Edits to a minibinder against a JAB domain protein

The surface this minibinder covered, on a JAB domain-containing protein from Alphaproteobacteria, ran from a helix bearing both nonpolar and acidic side chains, past a loop with an exposed phenylalanine, and across strands to another helix and loop. The binder had 67 residues in three helices and laid the middle one along this surface.

Target sequence: MQIALSSTVRKKICSELALSGRRETGGLLLAEQLDDQGRFRVVDVTVDPSGGESAYFERRPELHAQALEAFFEKNGNEFGRFNYLGEWHSHPSFPVDPSITDIRTMQAMVEDVGNIDFSVLMIVRLRMFVMLQVGTYLFMRGQHPQRVEMIDDPMPRSKRRFI

Starting binder sequence: MTPEEQKTFDEFREKLGGFNLQELEDSYSAYDQLWFILKFKGAEEAEIRRAEVIVMAIQSLIDEKRS

A model of the two together, with the target as the first chain:
């Protein structure tokens, strides 16, 4: 699996981390599947609107669900292409490695008899007010968490130069 | 089903009524995933139930296409 962040999402996350400061924040990763080779682009994120603690979107999951539903409609209900990919949260004062609690929560989600076979956890940290550190991890049923390769955004540019 | 739930059911049947079978199956998967997220994260029962009603509406359309 390879994941890109759009420039819009990078700016949105940086703005939210600057606003939240030392408070953890987070939400859902909303993505476009770029191909059948496991490449995804994160095109939006949801953000907990309250001054949440470590379980930020668990307090108001309905607000994140409403945002996900709006994302579906915005993208023409092309659910095979645009969907939930996972979740993100910040480590304002910690490395972008998942905590033991993060691992257990994500493993419980994918090991449940529910309808999610995999999910992504993206952990972010704002360094020096402008540098976004990203740690991204794939959780699959029956497997150890795997670090995901972050790639440059292959966003189609209508004005790409031909050489 | 409450009047509000019936309204949700009818709205989604109308909104998705023009979808083909593949589009309906993709819709089912997306909203079933939404329902699971709400349930796993301990959302209020009304929000979980709303997602369940949406999935029921999509299933009803799938059943019509497969008849």
């Amino acid at each position: 699996m390879q994941i890109a962040l759009s420039s819009t999402v990078r700016k949105k996350i940086c703005s939210e981390l600057a606003l939240s400061g030392r408070r953890e924040t987070g939400g859902l990763l909303l993505a476009e599947q770029l191909d059948d080779q496991g490449r995804f682009r994160v095109v939006d994120v949801t953000v907990d609107p309250s001054g949440g603690e470590s379980a930020y979107f668990e307090r108001r999951p309905e607000l994140h669900a409403q945002a996900l539903e709006a994302f579906f409609e915005k993208n023409g209900n092309e659910f095979g292409r645009f969907n939930y990919l996972g979740e993100w949260h910040s480590h304002p004062s910690f490395p972008v490695d998942p905590s033991i609690t993060d691992i257990r929560t994500m493993q419980a989600m994918v090991e449940d008899v529910g309808n999610i076979d995999f999910s992504v956890l993206m952990i972010v940290r704002l360094r020096m007010f402008v540098m976004l550190q990203v740690g991204t991890y794939l959780f699959m049923r029956g497997q150890h968490p795997q670090r995901v390769e972050m790639i440059d955004d292959p966003m189609p540019r209508s004005k790409r130069r031909f050489i | 089903m409450t009047p509000e739930e019936q309204k949700t059911f009818d709205e989604f049947r109308e909104k998705l009524g023009g979808f083909n079978l593949q589009e309906l199956e993709d819709s089912y998967s997306a909203y079933d995933q939404l329902w699971f997220i709400l349930k796993f994260k301990g959302a209020e029962e009304a929000e979980i139930r709303r997602a369940e009603v949406i999935v029921m509406a999509i299933q009803s359309l799938i059943d019509e296409k497969r008849s």

All structures and binding changes here were computed, not measured in the lab. A script chose the edits and applied them to the current lead, meaning the best binder so far.

The first mutant combined L38F and I54E. In the starting binder, Leu38 on helix 2 rested against the target's Pro61 and Ala65, while Ile54 on helix 3 grazed target Glu69. The variant behaved in the model as a severely compromised binder. It had no reliable docked position. Either extra bulk at 38 or a new acid near Glu69 could have been responsible, and this pair could not separate them.

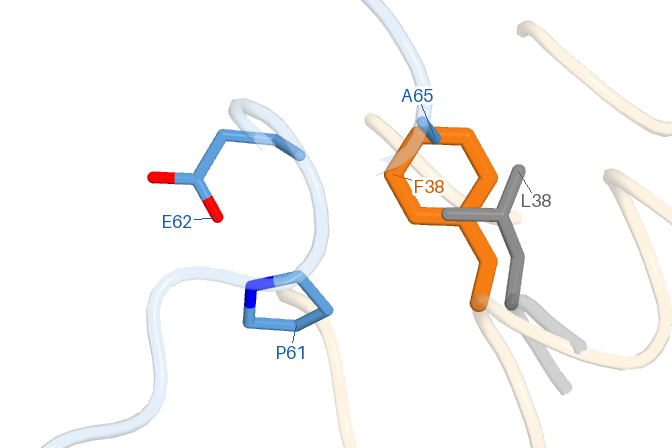
L38F beside target Pro61, Glu62 and Ala65, with the old side chain in gray, the new one in orange and target residues in blue. Throughout, dashed lines are the polar contacts of just the one model drawn; only those that persist from model to model count as bonds in the text.

S29N changed a helix 2 serine that had no lasting contact with the target. It was flagged as probably tighter in the prediction and became the current lead. Asn29 made no lasting contact either, but binder Asp26 settled against the target's Phe79 and Gly80. The benefit may have been indirect, through a shift in how the helix sat.

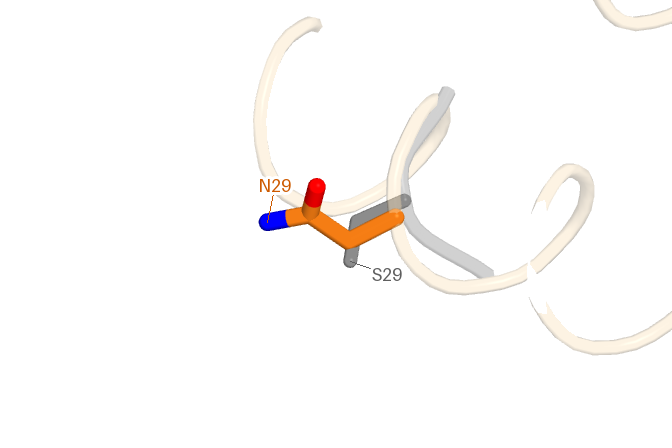
S29N, with no target residue near enough to be drawn.

L34D came with R50K. Leu34 on helix 2 had touched target Ala65, Leu68 and Glu69, and Arg50 on helix 3 had formed a salt bridge to that same glutamate. With both applied, binding was expected to weaken sharply. No convincing complex emerged. The likelier culprit was aspartate, since a charge pays heavily for leaving water to sit among nonpolar groups and beside another acid.

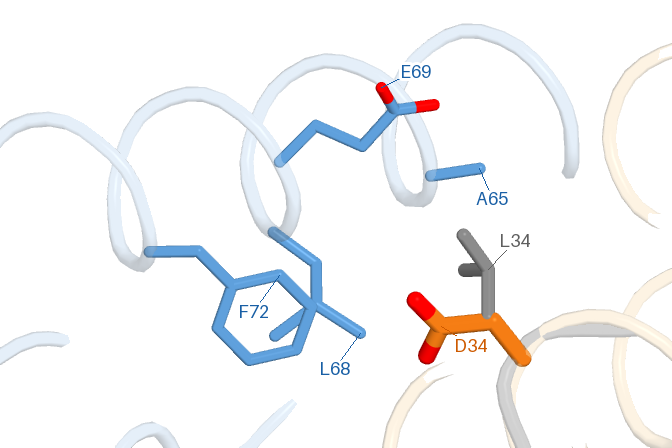
L34D laid onto the earlier design's pose, with target Ala65, Leu68, Glu69 and Phe72.

D26M replaced the helix 2 aspartate lying against target Phe79 and Gly80. This variant was modelled as about equivalent to the current lead and was not kept. Met26 only brushed those residues, while binder Asn29 gained a backbone hydrogen bond with target Asn115. A greasier side chain apparently offered little here.

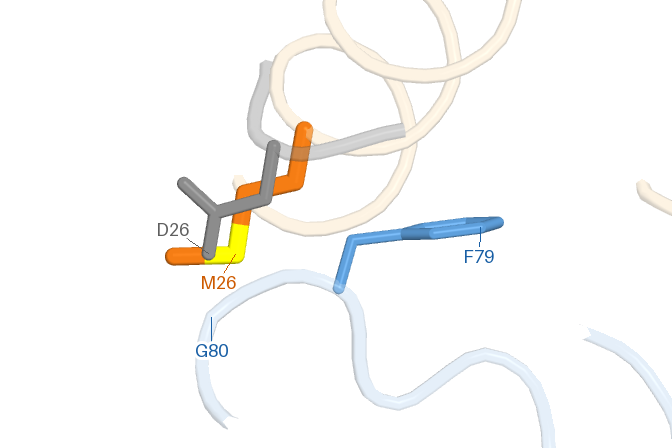
D26M beside target Phe79 and Gly80.

E47D and R50K both altered helix 3, where Glu47 had leaned on target Glu62 and Arg50 had paired with target Glu69. The prediction flagged the mutant as probably looser. Lys50 kept the salt bridge, and Asp47 still touched Glu62 but put its negative charge close to the target's. That repulsion was a plausible cause, though a cost from the lysine could not be excluded.

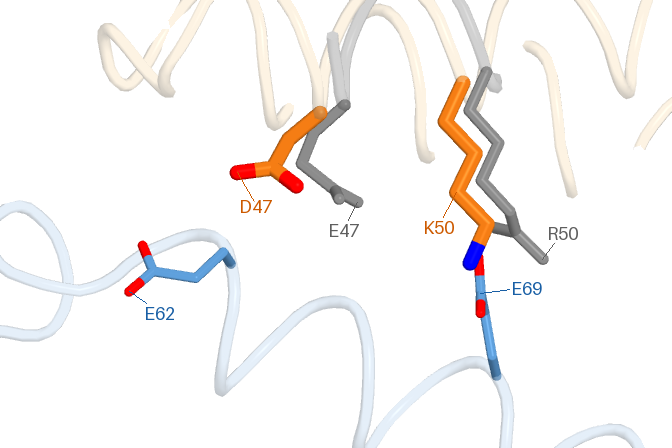
E47D and R50K with target Glu62 and Glu69.

F36P exchanged a helix 2 phenylalanine that had covered target Met109, Asp112, Gly114 and Ile116. With this edit, the predicted hold on the target weakened greatly. The model could not place the binder with confidence. Proline lacks the backbone NH that a helix uses for hydrogen bonding, so it probably distorted the main binding helix.

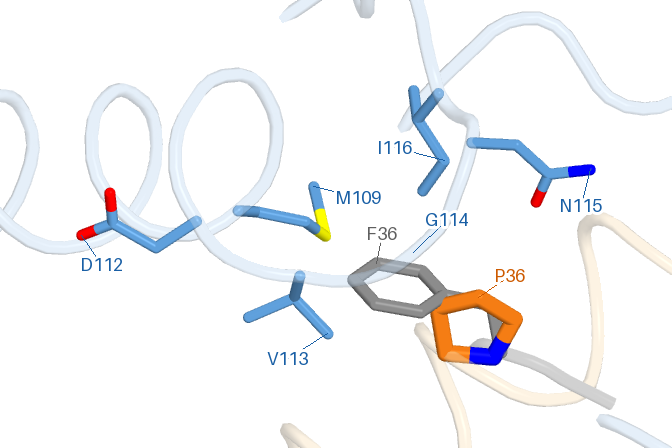
F36P with target Met109 and the stretch from Asp112 to Ile116.

L38F then appeared alone, changing the leucine next to target Pro61 and Ala65. The variant behaved as a much poorer binder in the calculation. Again there was no dependable pose, so this edit was enough to do that without I54E. The small side chains of Pro61 and Ala65 let the two helices approach closely, likely leaving too little room for a rigid ring.

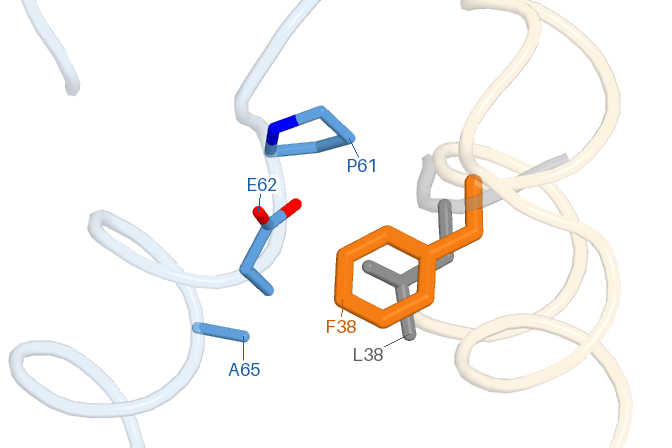
L38F near target Pro61, Glu62 and Ala65.

Q33W and F36N came together on helix 2. Gln33 had hydrogen bonded to target Asn83 and touched Tyr84 and Ile116, while Phe36 had lain across the target patch from Met109 to Ile116. The pair was flagged as probably looser in the model. Trp33 retained only the Tyr84 contact, and Asn36 met target Val113, Asn115 and Ile116, hydrogen bonding to Asn115. Elsewhere, contacts with target Gly80 and Leu68 disappeared. Losing the Asn83 bond may have mattered, but neither edit was tested alone.

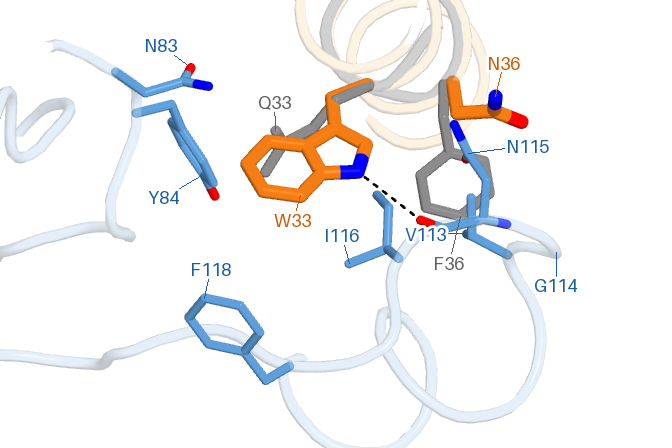
Q33W and F36N among target residues including Asn83, Tyr84, Val113, Asn115 and Ile116.

F19K and A30L changed two neighbors of target Phe79: Phe19, in a binder loop that also reached target Asn77, and Ala30 on helix 2. When both were applied, binding was predicted to fall steeply. No trustworthy arrangement of the two proteins was found. Lysine may have removed useful nonpolar cover from Phe79, or the branched leucine may have fitted badly beside it.

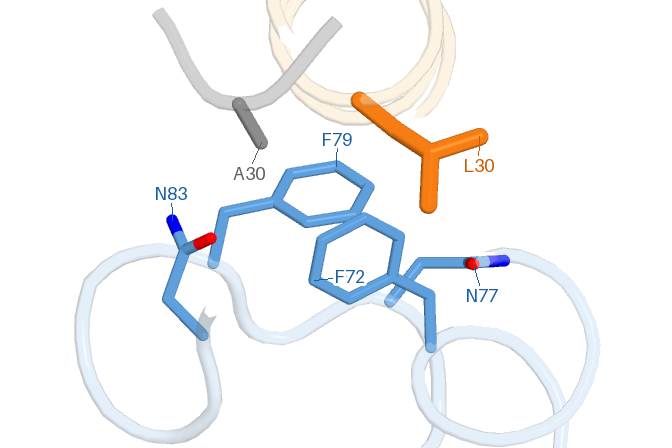
A30L with target Phe72, Asn77, Phe79 and Asn83.

F36G and I37L altered adjacent helix 2 residues. Phe36 had contacted target Met109, Asp112, Gly114 and Ile116, and Ile37 had sat against target Tyr84 and Ile116. The variant behaved as a greatly improved binder in the prediction, and both edits joined S29N in the current lead.

Gly36 just skimmed target Val113, while Leu37 reached target Leu28 and Tyr84 in the strands. Binder Phe40 gained target Thr105 and Val113, although binder Lys41 lost its salt bridge to target Glu58 and binder Leu34 left target Leu68. Glycine usually destabilizes a helix, but removing the ring may have let its neighbors settle better, or leucine may simply have suited the strands. Neither edit could claim the credit alone.

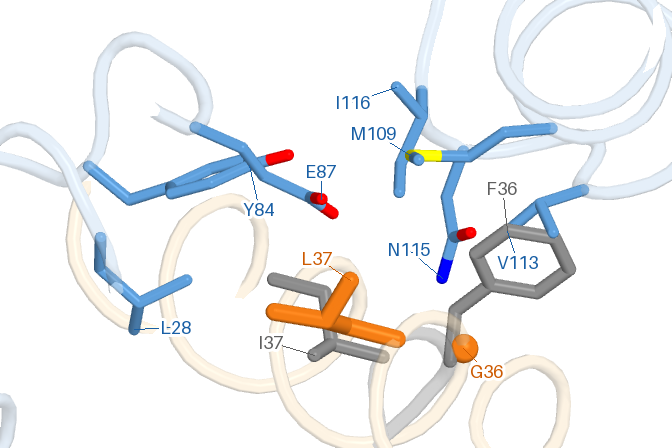
F36G and I37L among target residues including Leu28, Tyr84, Met109, Val113 and Ile116.

A30T changed the helix 2 alanine facing target Phe79. With it applied, predicted binding stayed about the same, so the current lead kept alanine. Thr30 touched target Phe72 and Phe79 and hydrogen bonded to target Asn83. Binder Gln33 gave up its own bond to Asn83 and took one with the backbone of target Asn115, while some binder contacts with target Phe79 and Gly80 lapsed. The gains and losses seemed to cancel.

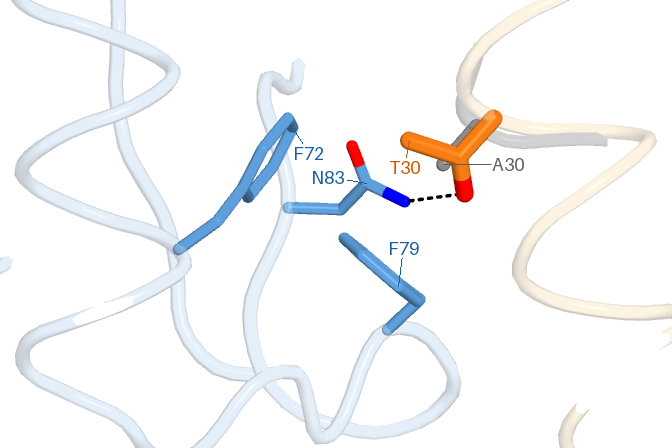
A30T with target Phe72, Phe79 and Asn83.

S27Y replaced a helix 2 serine that also rested on target Phe79. This variant was computed to be a badly compromised binder. Tyr27 touched target Asn77 and Phe79 and hydrogen bonded to Asn77, and binder Tyr31 gained a bond to target Glu69. However, binder Phe19, Asp26 and Tyr31 lost target Phe79, Gly80 and Phe72, respectively. The large ring probably made its contacts at the expense of the surrounding fit.

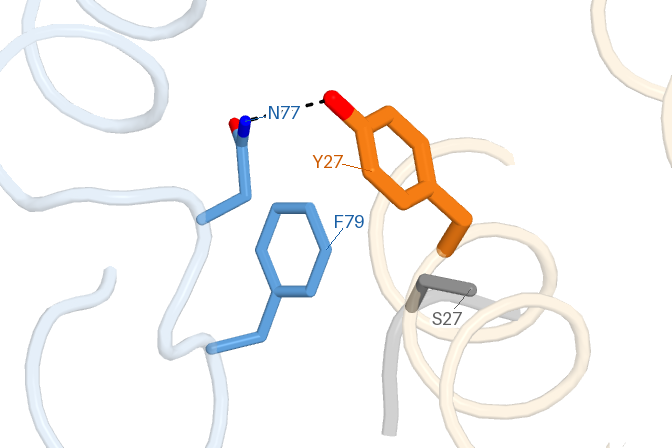
S27Y beside target Asn77 and Phe79.

I54M changed the helix 3 isoleucine at the fringe of target Glu69. It was flagged as probably far looser in the prediction. Met54 was just as marginal a contact, while binder Leu37 lost target Leu28 and binder Phe40 gained target Asp112. These small shifts did not explain so large a drop.

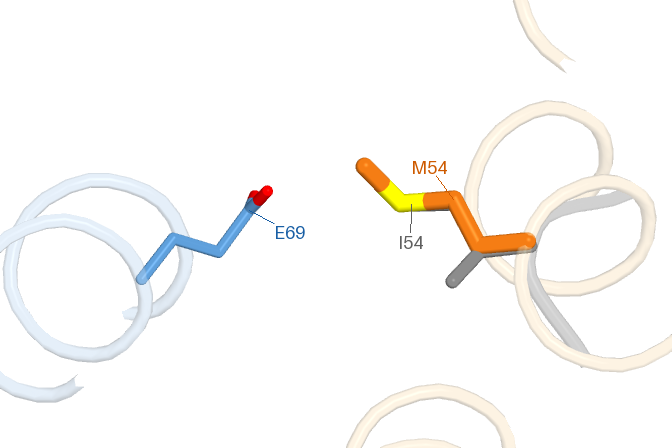
I54M near target Glu69.

L34Q swapped the helix 2 leucine, which in the current lead touched target Ala65. When it was applied, the modelled interaction weakened. Gln34 lay against target Leu68 instead. Binder Leu37 traded target Leu28 for Met109, and binder Phe40 lost target Thr105. Together with the earlier mutant containing L34D, this suggested that the nonpolar face of the target helix was a poor home for a polar group.

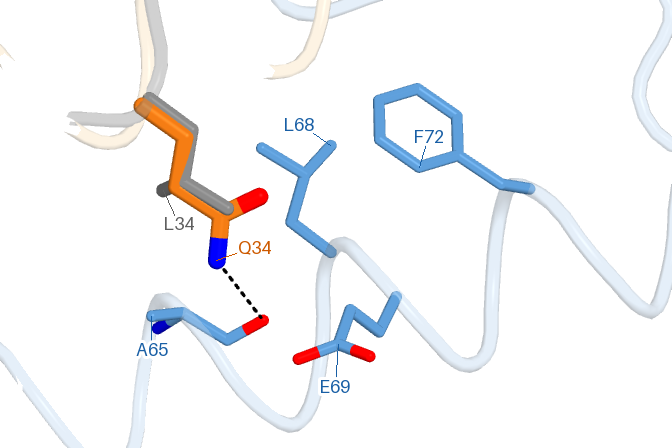
L34Q with target Ala65, Leu68, Glu69 and Phe72.

A30Q and I54D replaced the alanine against target Phe79 and the isoleucine near target Glu69. The variant behaved in the model as a weaker binder. Gln30, much like threonine, touched target Phe72 and Phe79 and bonded to target Asn83, while Asp54 put a negative charge close to Glu69. Repulsion was a reasonable suspect, but crowding by glutamine was also possible, since binder Tyr31 lost target Phe72.

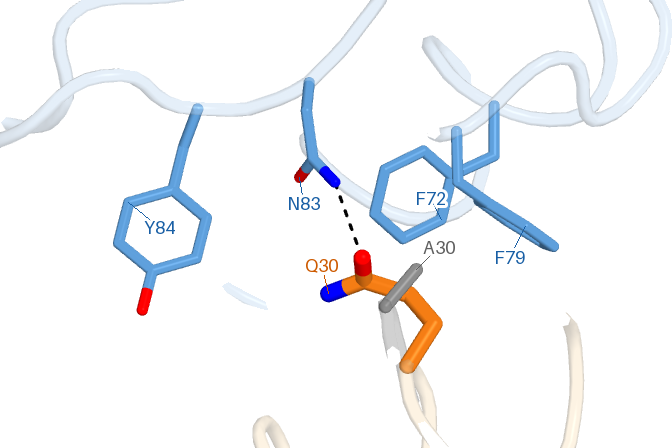
A30Q with target Phe72, Phe79, Asn83 and Tyr84.

Y31N and Q33I both fell on helix 2. Tyr31 had spanned target Glu69, Phe72 and Phe79, and Gln33 had bonded to target Asn83 while touching Tyr84 and Ile116. The calculation flagged this mutant as probably much looser. Its placement on the target was uncertain. It gave up an aromatic surface and a hydrogen bonding group at once, and either loss could have mattered.

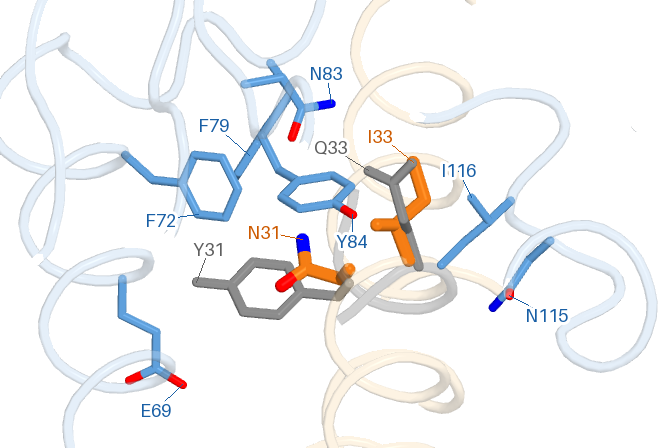
Y31N and Q33I among target residues including Glu69, Phe72, Phe79, Asn83 and Tyr84.

S27G returned to the helix 2 serine on target Phe79. With this edit, binding was expected to strengthen, and the mutant became the current lead. Gly27 hardly met Phe79, but binder Leu16 on helix 1 now reached target Asn77 and Phe79. Binder Leu34 regained target Leu68, though binder Leu37 lost target Leu28. Read alongside S27Y, this suggested that less bulk at 27 let the target loop nestle against the rest of the binder.

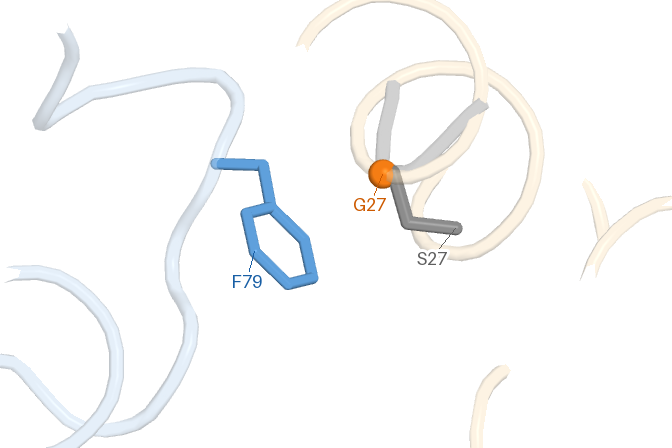
S27G beside target Phe79.

The best design of the series carried S27G, S29N, F36G and I37L. It ranked far above the start in predicted binding, with a confidently modelled interface.

Final binder sequence: MTPEEQKTFDEFREKLGGFNLQELEDGYNAYDQLWGLLKFKGAEEAEIRRAEVIVMAIQSLIDEKRS

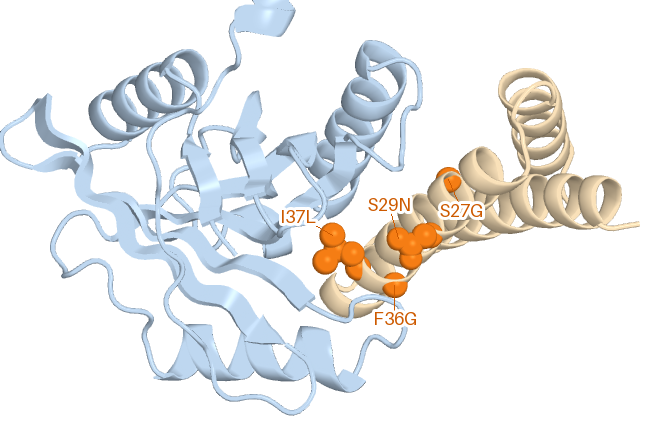
The whole final complex, with the target in pale blue, the binder in pale orange and the side chains that differ from the start as orange spheres.

The predictions favored a binder whose second helix carried a largely nonpolar face. Aromatic Tyr31 lay against target Phe72 and Phe79, Leu34 and Leu38 along the target helix from Pro61 to Leu68, Leu37 on target Tyr84, and Phe40 on target Thr105, Ala108, Met109 and Val113. Binder Leu16 and Phe19 added cover for target Phe79. Around these sat polar partners, mostly not tested individually: binder Gln33 and Asp32 hydrogen bonded to target Asn83 and Asn115, and binder Lys15, Lys41 and Arg50 paired with target Glu73, Glu87 and Glu69.

The model also preferred glycine at binder position 27, asparagine at 29, and glycine at 36 together with leucine at 37, and it accepted alanine or threonine at 30. It disfavored tyrosine at 27, phenylalanine at 38, a polar residue at 34, proline at 36 and methionine at 54. On the weaker evidence of paired edits, it also argued against bringing acidic groups closer to the target's Glu62 and Glu69.